Designing a nanobody against Bacteriocin-protection, YdeI or OmpD-Associated, from Cytophagales

Target sequence: MHTFQIKTYREGFTSSKPHFFILSKGLNAGKPLETPCPNCFAITTESEEARNFYFWLSYGLWQAQAFTPHLTGSVVPFIRIGDARAVLLAGQEKAMKDRRKYLKSLALLQDFEQKAKILQKQVELVKQVKRAIMFQILLE

Starting nanobody, numbered sequentially: EVQLVESGGGLVQAGESLRLSCAASGSIFSNAPFGWYRQPPGKQREGVAAISSGGNTDYAESVKGRFAISKANAKNTVYLQMNSLRPEDTAVYYCKVRSLYFSYWGQGTQVTVSS

This is the structural model for those sequences.
């Protein structure tokens, strides 16, 4: 069974252990990142395999809005480190209870993420064409 | 797109030194954080050394005092100086660079330390 450590990120953080970060503030609290920002937690593991498990677990939990009920504060909501830890532990328990179903659901999520990236590129291309059409007629 | 190419691996005897290089190409931040990882035979890939955007370093306990990570920012190249090598250091060594949402890995370079 994989394990992790979670700490508040502080500038100067460096770890030779496999690691990633999750946002600690805002409506995207729990979203995993590869590099830190001022408002995040650092998650470290003993192996790259464990790191990848928790990265995608965090991503799935964030997509499912599992962190959102734990947000506190009025202007810029945040999640306390203890609550973030508890969400990850509960999600890991659920994932391990039916590992086959979890892995199938995760594969579908990852496939849709790839499709979403393709669609986003197409939207940007359409925006560029729309700008070019009107530029040619009105400003050229 | 980021590409990483490791070099400098090989076969050496215990107690000898090697210097690994990792040259990065493509669109990366000039101060992007790098790490060295290794995969010993039959084991999972483990962390060895890291250098942050600010130049802070960290090492696995098993290599502290023997290995040193450094970065040549002008060349987008990161190095791992490996001194006092032991048979336990035998592994494929990988470099990794981090961007905001993605990490990029090199192909790996074999280091074999004979007794």
């Amino acid at each position: 069974m994989h394990t992790f450590q979670i700490k508040t990120y502080r500038e100067g953080f460096t770890s030779s252990k496999p690691h990633f970060f999750i946002l600690s503030k805002g409506l995207n609290a729990g979203k995993p990142l590869e590099t830190p920002c001022p408002n995040c937690f650092a998650i470290t593991t003993e192996s790259e395999e464990a790191r990848n498990f928790y990265f995608w677990l965090s991503y799935g939990l964030w997509q499912a809005q599992a962190f959102t009920p734990h947000l506190t504060g009025s202007v810029v909501p945040f999640i306390r480190i203890g609550d973030a830890r508890a969400v990850l532990l509960a999600g890991q328990e659920k994932a391990m209870k039916d590992r086959r179903k979890y892995l199938k659901s995760l594969a579908l999520l990852q496939d849709f993420e790839q499709k979403a990236k393709i669609l986003q590129k197409q939207v940007e291309l359409v925006k560029q064409v729309k700008r070019a059409i009107m530029f040619q007629i009105l400003l050229e | 797109e980021v590409q990483l190419v490791e070099s400098g691996g090989g076969l050496v005897q215990a107690g000898e030194s090697l210097r690994l290089s990792c040259a990065a190409s493509g669109s990366i931040f000039s101060n992007a954080p790098f790490g060295w990882y290794r995969q010993p035979p039959g084991k999972q890939r483990e962390g060895v050394a890291a250098i942050s955007s600010g130049g802070n370093t960290d090492y696995a306990e098993s290599v502290k005092g023997r290995f040193a990570i450094s970065k040549a920012n002008a060349k987008n190249t990161v190095y791992l100086q490996m001194n006092s090598l032991r048979p336990e250091d035998t592994a494929v060594y990988y470099c990794k660079v981090r961007s905001l949402y993605f990490s990029y890995w090199g192909q790996g370079t074999q280091v074999t330390v004979s007794s």

All structures and binding effects here are computed predictions, not experimental measurements.

1. Q: What does Leu100→Phe do in the binder's CDR3 loop? A: It is expected to reduce affinity relative to the starting design, which remains the reference (the best design so far). Leu100 makes a backbone-to-backbone hydrogen bond with target Glu34. The bulkier ring may disturb it, but the variant cannot be placed reliably on the target.

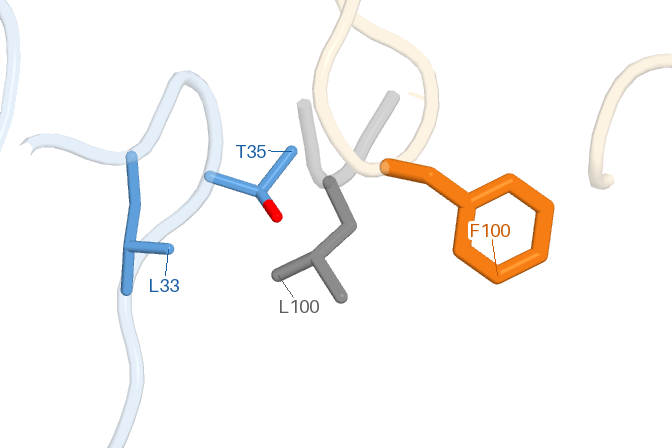
Leu100→Phe near target Leu33 and Thr35, with the old side chain gray, the new one orange and target residues blue. These views use one predicted model apiece and draw its polar contacts as dashes; the text goes by what most predictions agree on, which may be fewer bonds.

2. Q: How does the neighbouring change Tyr101→Phe fare? A: Predicted affinity falls. Tyr101 rests against target Leu33, and phenylalanine keeps the ring while dropping the hydroxyl. That contact alone does not explain the loss, and the variant's binding geometry is uncertain.

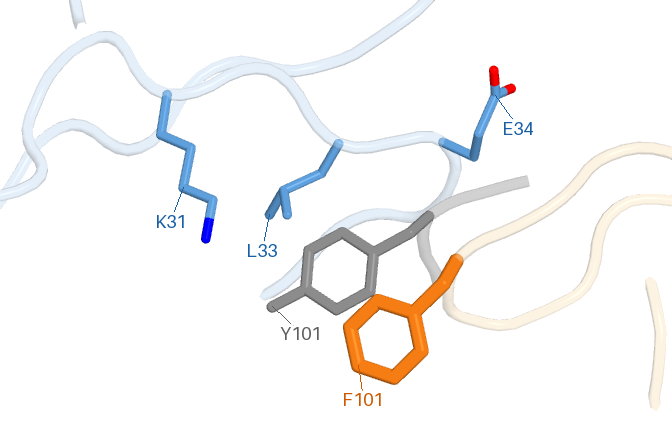
Tyr101→Phe with target Lys31, Leu33 and Glu34.

3. Q: What follows from Lys96→Arg/Tyr101→Phe, both in CDR3? A: The pair is expected to reduce affinity greatly. Lys96 forms a salt bridge with target Glu48, close to the positive target Arg51. No dependable complex emerges, but the loss exceeds that of Tyr101→Phe alone, suggesting that arginine's larger charged group fits poorly here.

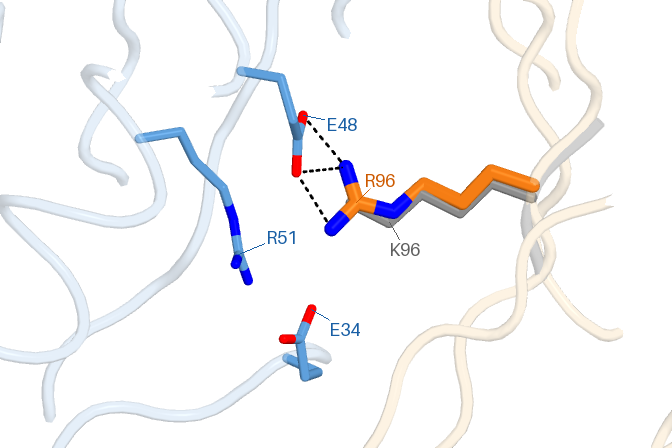
Lys96→Arg with target Glu34, Glu48 and Arg51.

4. Q: What is the effect of Asp58→Ile in CDR2? A: A large drop in affinity is predicted. Asp58 lies against target Thr14 and Ser15 and hydrogen-bonds to both backbone and side chain of Ser16. Isoleucine's hydrocarbon side chain cannot make those bonds, which may be why the variant finds no convincing placement.

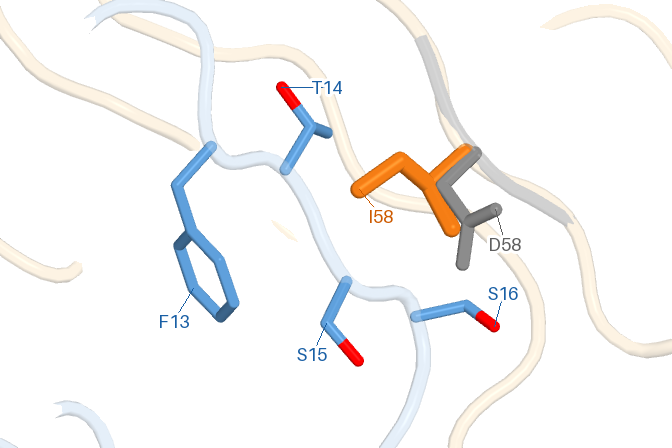
Asp58→Ile overlaid on the reference pose, beside target Thr14, Ser15 and Ser16.

5. Q: How does Pro33→Asn/Arg98→Lys, spanning CDR1 and CDR3, compare? A: It is expected to reduce affinity sharply. Pro33 only grazes target Thr35. Arg98, however, packs against and hydrogen-bonds to target His19, forms a salt bridge with Glu34, and bonds to both their backbones. Either a disrupted network or the loss of proline's rigidity could contribute; the new contacts are uncertain.

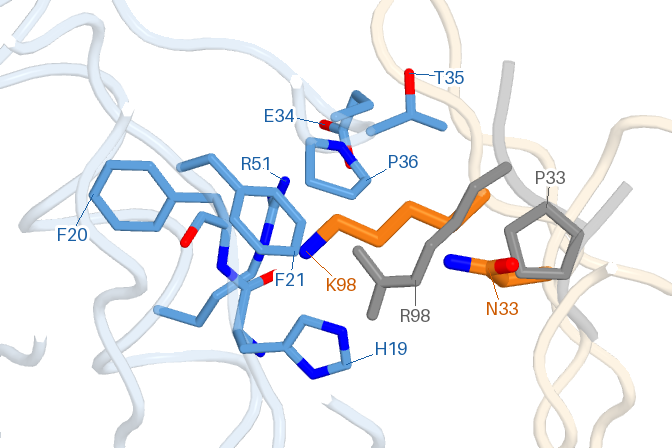
Pro33→Asn/Arg98→Lys overlaid on the reference pose, near target His19, Glu34 and Thr35.

6. Q: And Arg98→Lys alone? A: Modelled affinity declines, though less than with the pair, and the binder again lacks a reliable placement. Lysine keeps the charge but probably cannot bridge target His19 and Glu34 as arginine's broad, flat guanidinium group does. The milder loss suggests that Pro33→Asn adds its own cost.

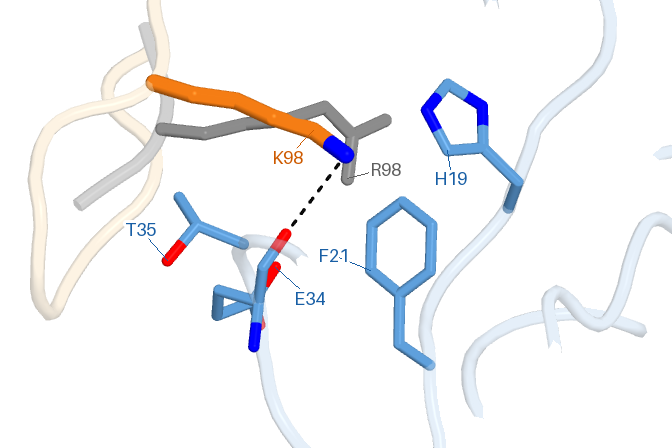
Arg98→Lys with target His19, Phe21, Glu34 and Thr35.

7. Q: What does Leu100→Lys do in CDR3? A: It is expected to enhance affinity, and this variant becomes the reference. The backbone bond to target Glu34 persists and another forms with Thr35. Elsewhere, binder Arg45 gains packing against target Glu48, while binder Ser52 loses its hydrogen bond to target Thr14. Flexible, polar lysine may let the loop settle better than leucine or phenylalanine does.

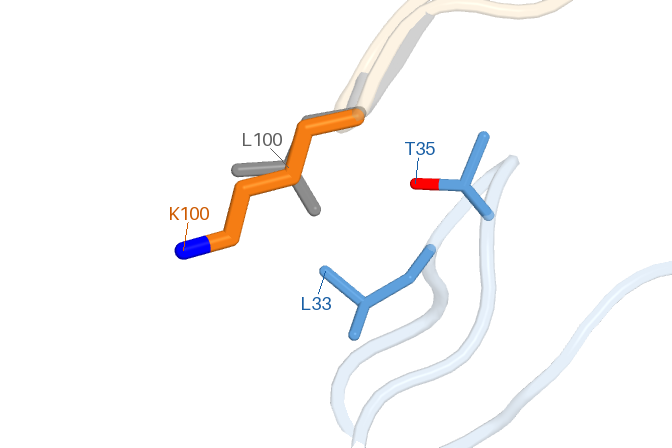
Leu100→Lys beside target Leu33 and Thr35.

8. Q: What happens with Tyr59→Arg/Tyr101→Gly, in CDR2 and CDR3? A: Predicted affinity falls far below the new reference. Tyr59's backbone hydrogen-bonds to target Ser16, and Tyr101 leans on target Leu33. Glycine removes that ring and may loosen CDR3, but the variant's pose is unresolved and neither change can be blamed alone.

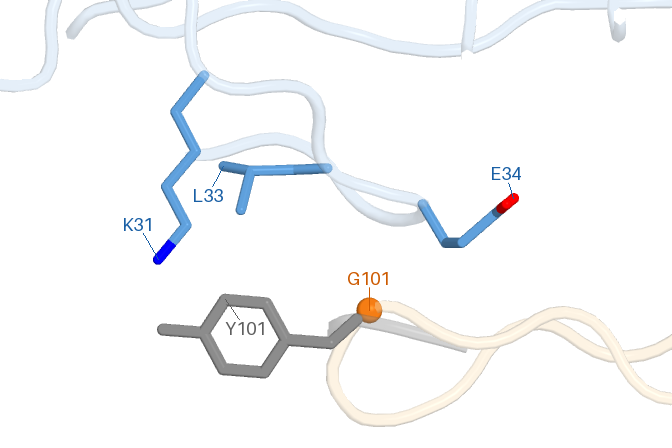
Tyr101→Gly overlaid on the reference pose, near target Lys31, Leu33 and Glu34.

9. Q: How does Ser52→Gly/Asn56→Arg in CDR2 fare? A: The pair is expected to enhance affinity and joins Lys100 in the reference. Gly52 gives up most of serine's contact with target Thr14, while Arg56 now lies against Thr14 and keeps asparagine's bond to the target Gly12 backbone. Two backbone bonds disappear: binder Tyr59 to target Ser16, and binder Lys100 to target Glu34. Glycine may make room for the long arginine, though their contributions cannot be separated.

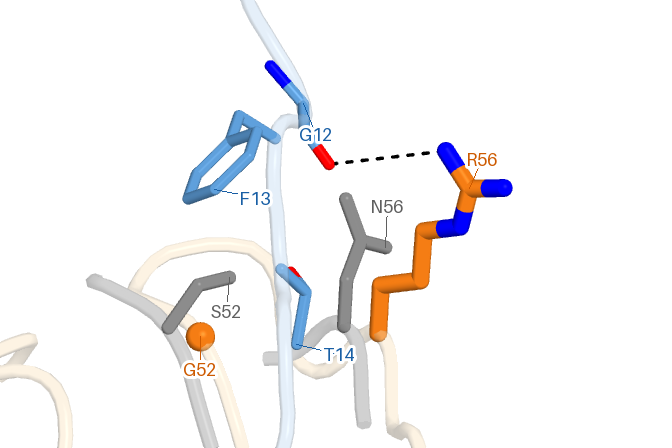
Ser52→Gly/Asn56→Arg with target Gly12, Phe13 and Thr14.

10. Q: What comes of Gly52→Ser/Lys100→Leu, which restores two starting residues? A: Much weaker binding is predicted. Ser52 again presses on target Thr14, and binder Arg56 shifts its packing from Thr14 to Gly12. Position 100 trades its backbone bond with target Thr35 for one with Glu34. Arg56 therefore seems insufficient without at least one of Gly52 and Lys100.

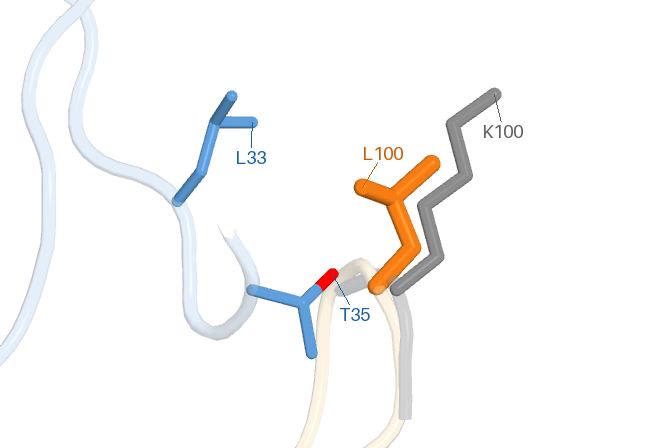
Lys100→Leu beside target Leu33 and Thr35.

11. Q: What does Asp58→Leu do in CDR2? A: It is expected to reduce affinity greatly, and no trustworthy complex results. Leucine resembles aspartate in shape but, like isoleucine, lacks the oxygens that bond to target Ser16. Filling the space is apparently not enough.

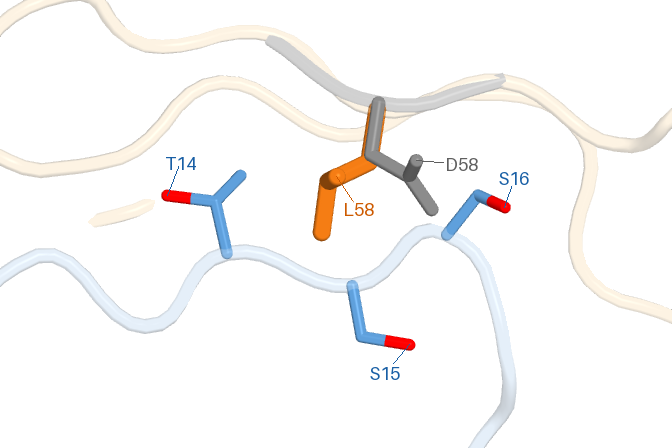
Asp58→Leu overlaid on the reference pose, beside target Thr14, Ser15 and Ser16.

12. Q: How does Ala50→Arg/Tyr59→Arg, also in CDR2, compare? A: Computed affinity drops steeply. Ala50 sits against target Ser16, which Tyr59 now only brushes. Two long, positive side chains may crowd this loop, although the variant's geometry is uncertain and neither change is tested alone.

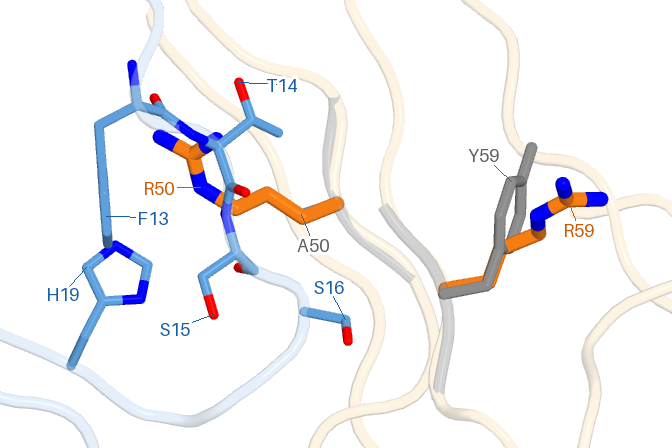
Ala50→Arg/Tyr59→Arg overlaid on the reference pose, near target Ser15, Ser16 and His19.

13. Q: What is the effect of Ser103→Thr in CDR3? A: A large loss of affinity is expected. Ser103 hydrogen-bonds to target Glu34, also a partner of binder Arg98. Threonine retains a hydroxyl, but its added methyl may misalign that group; there is no reliable pose to confirm this.

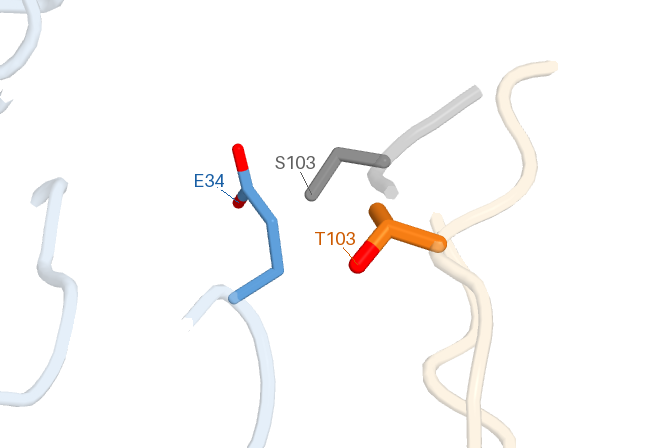
Ser103→Thr beside target Glu34.

14. Q: What about the adjacent Phe102→Tyr? A: Predicted affinity is essentially unchanged, so the reference keeps Phe102. Phenylalanine scarcely reaches target Glu34, whereas tyrosine rests against target Lys117. The added contact brings no evident benefit.

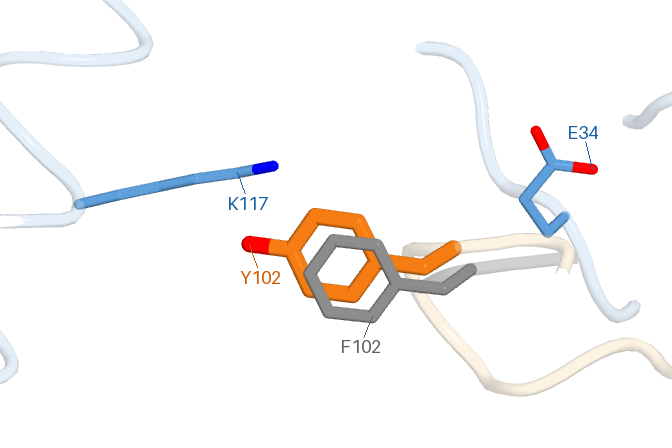
Phe102→Tyr with target Glu34 and Lys117.

15. Q: How does Asp58→Ala in CDR2 fare? A: It is expected to reduce affinity sharply. Alanine still touches target Thr14 and Ser15 but loses the packing and hydrogen bonds with Ser16. Backbone bonds return from binder Tyr59 to target Ser16 and from binder Lys100 to target Glu34, without compensating. With isoleucine and leucine, this points to aspartate's polar bonds mattering more than size.

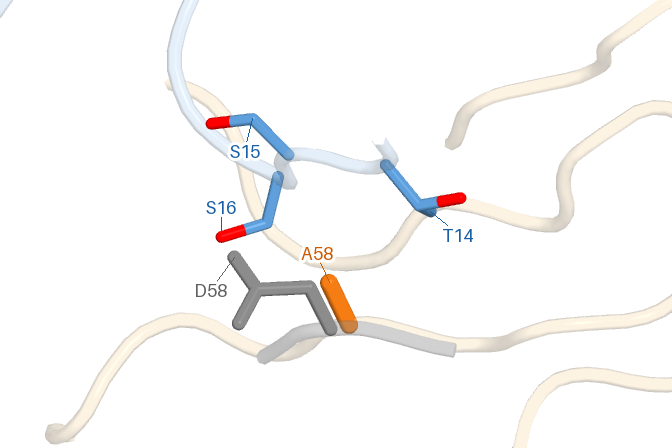
Asp58→Ala with target Thr14, Ser15 and Ser16.

The best design overall carries Ser52→Gly/Asn56→Arg/Leu100→Lys. It is expected to bind far more strongly than the start, and its interface is modelled with moderate confidence.

Final sequence: EVQLVESGGGLVQAGESLRLSCAASGSIFSNAPFGWYRQPPGKQREGVAAIGSGGRTDYAESVKGRFAISKANAKNTVYLQMNSLRPEDTAVYYCKVRSKYFSYWGQGTQVTVSS

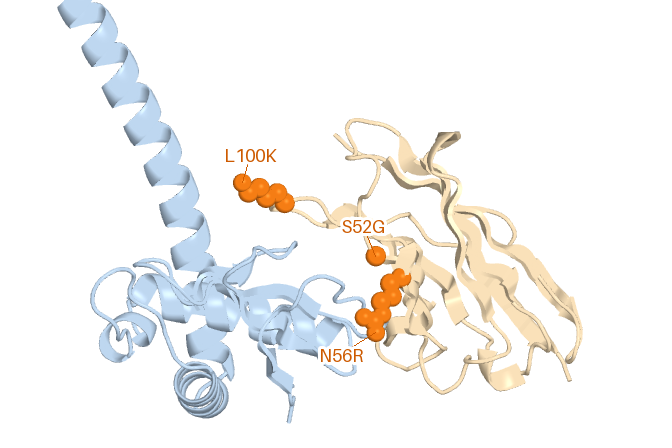
The final complex, with the target pale blue, the binder pale orange and side chains that differ from the start as orange spheres.

What does this target want from a binder? The predictions favor precise polar contacts: Asp58 for target Ser16, Arg98 for target His19 and Glu34, a small Ser103 for Glu34, and probably Lys96 for target Glu48. They also favor lysine at 100, tyrosine at 101, and Gly52 paired with Arg56 beside target Thr14. Untested framework residues complete the modelled interface: Tyr37 meets target Pro18, Ala60 meets Ser16, and Gln44, Arg45 and Trp105 meet the target's Ser47 to Glu49 stretch.

The predictions argue against nonpolar side chains at binder positions 58 and 100, and against paired arginines at 50 and 59. Even the conservative changes Arg98→Lys, Tyr101→Phe and Ser103→Thr are expected to reduce affinity.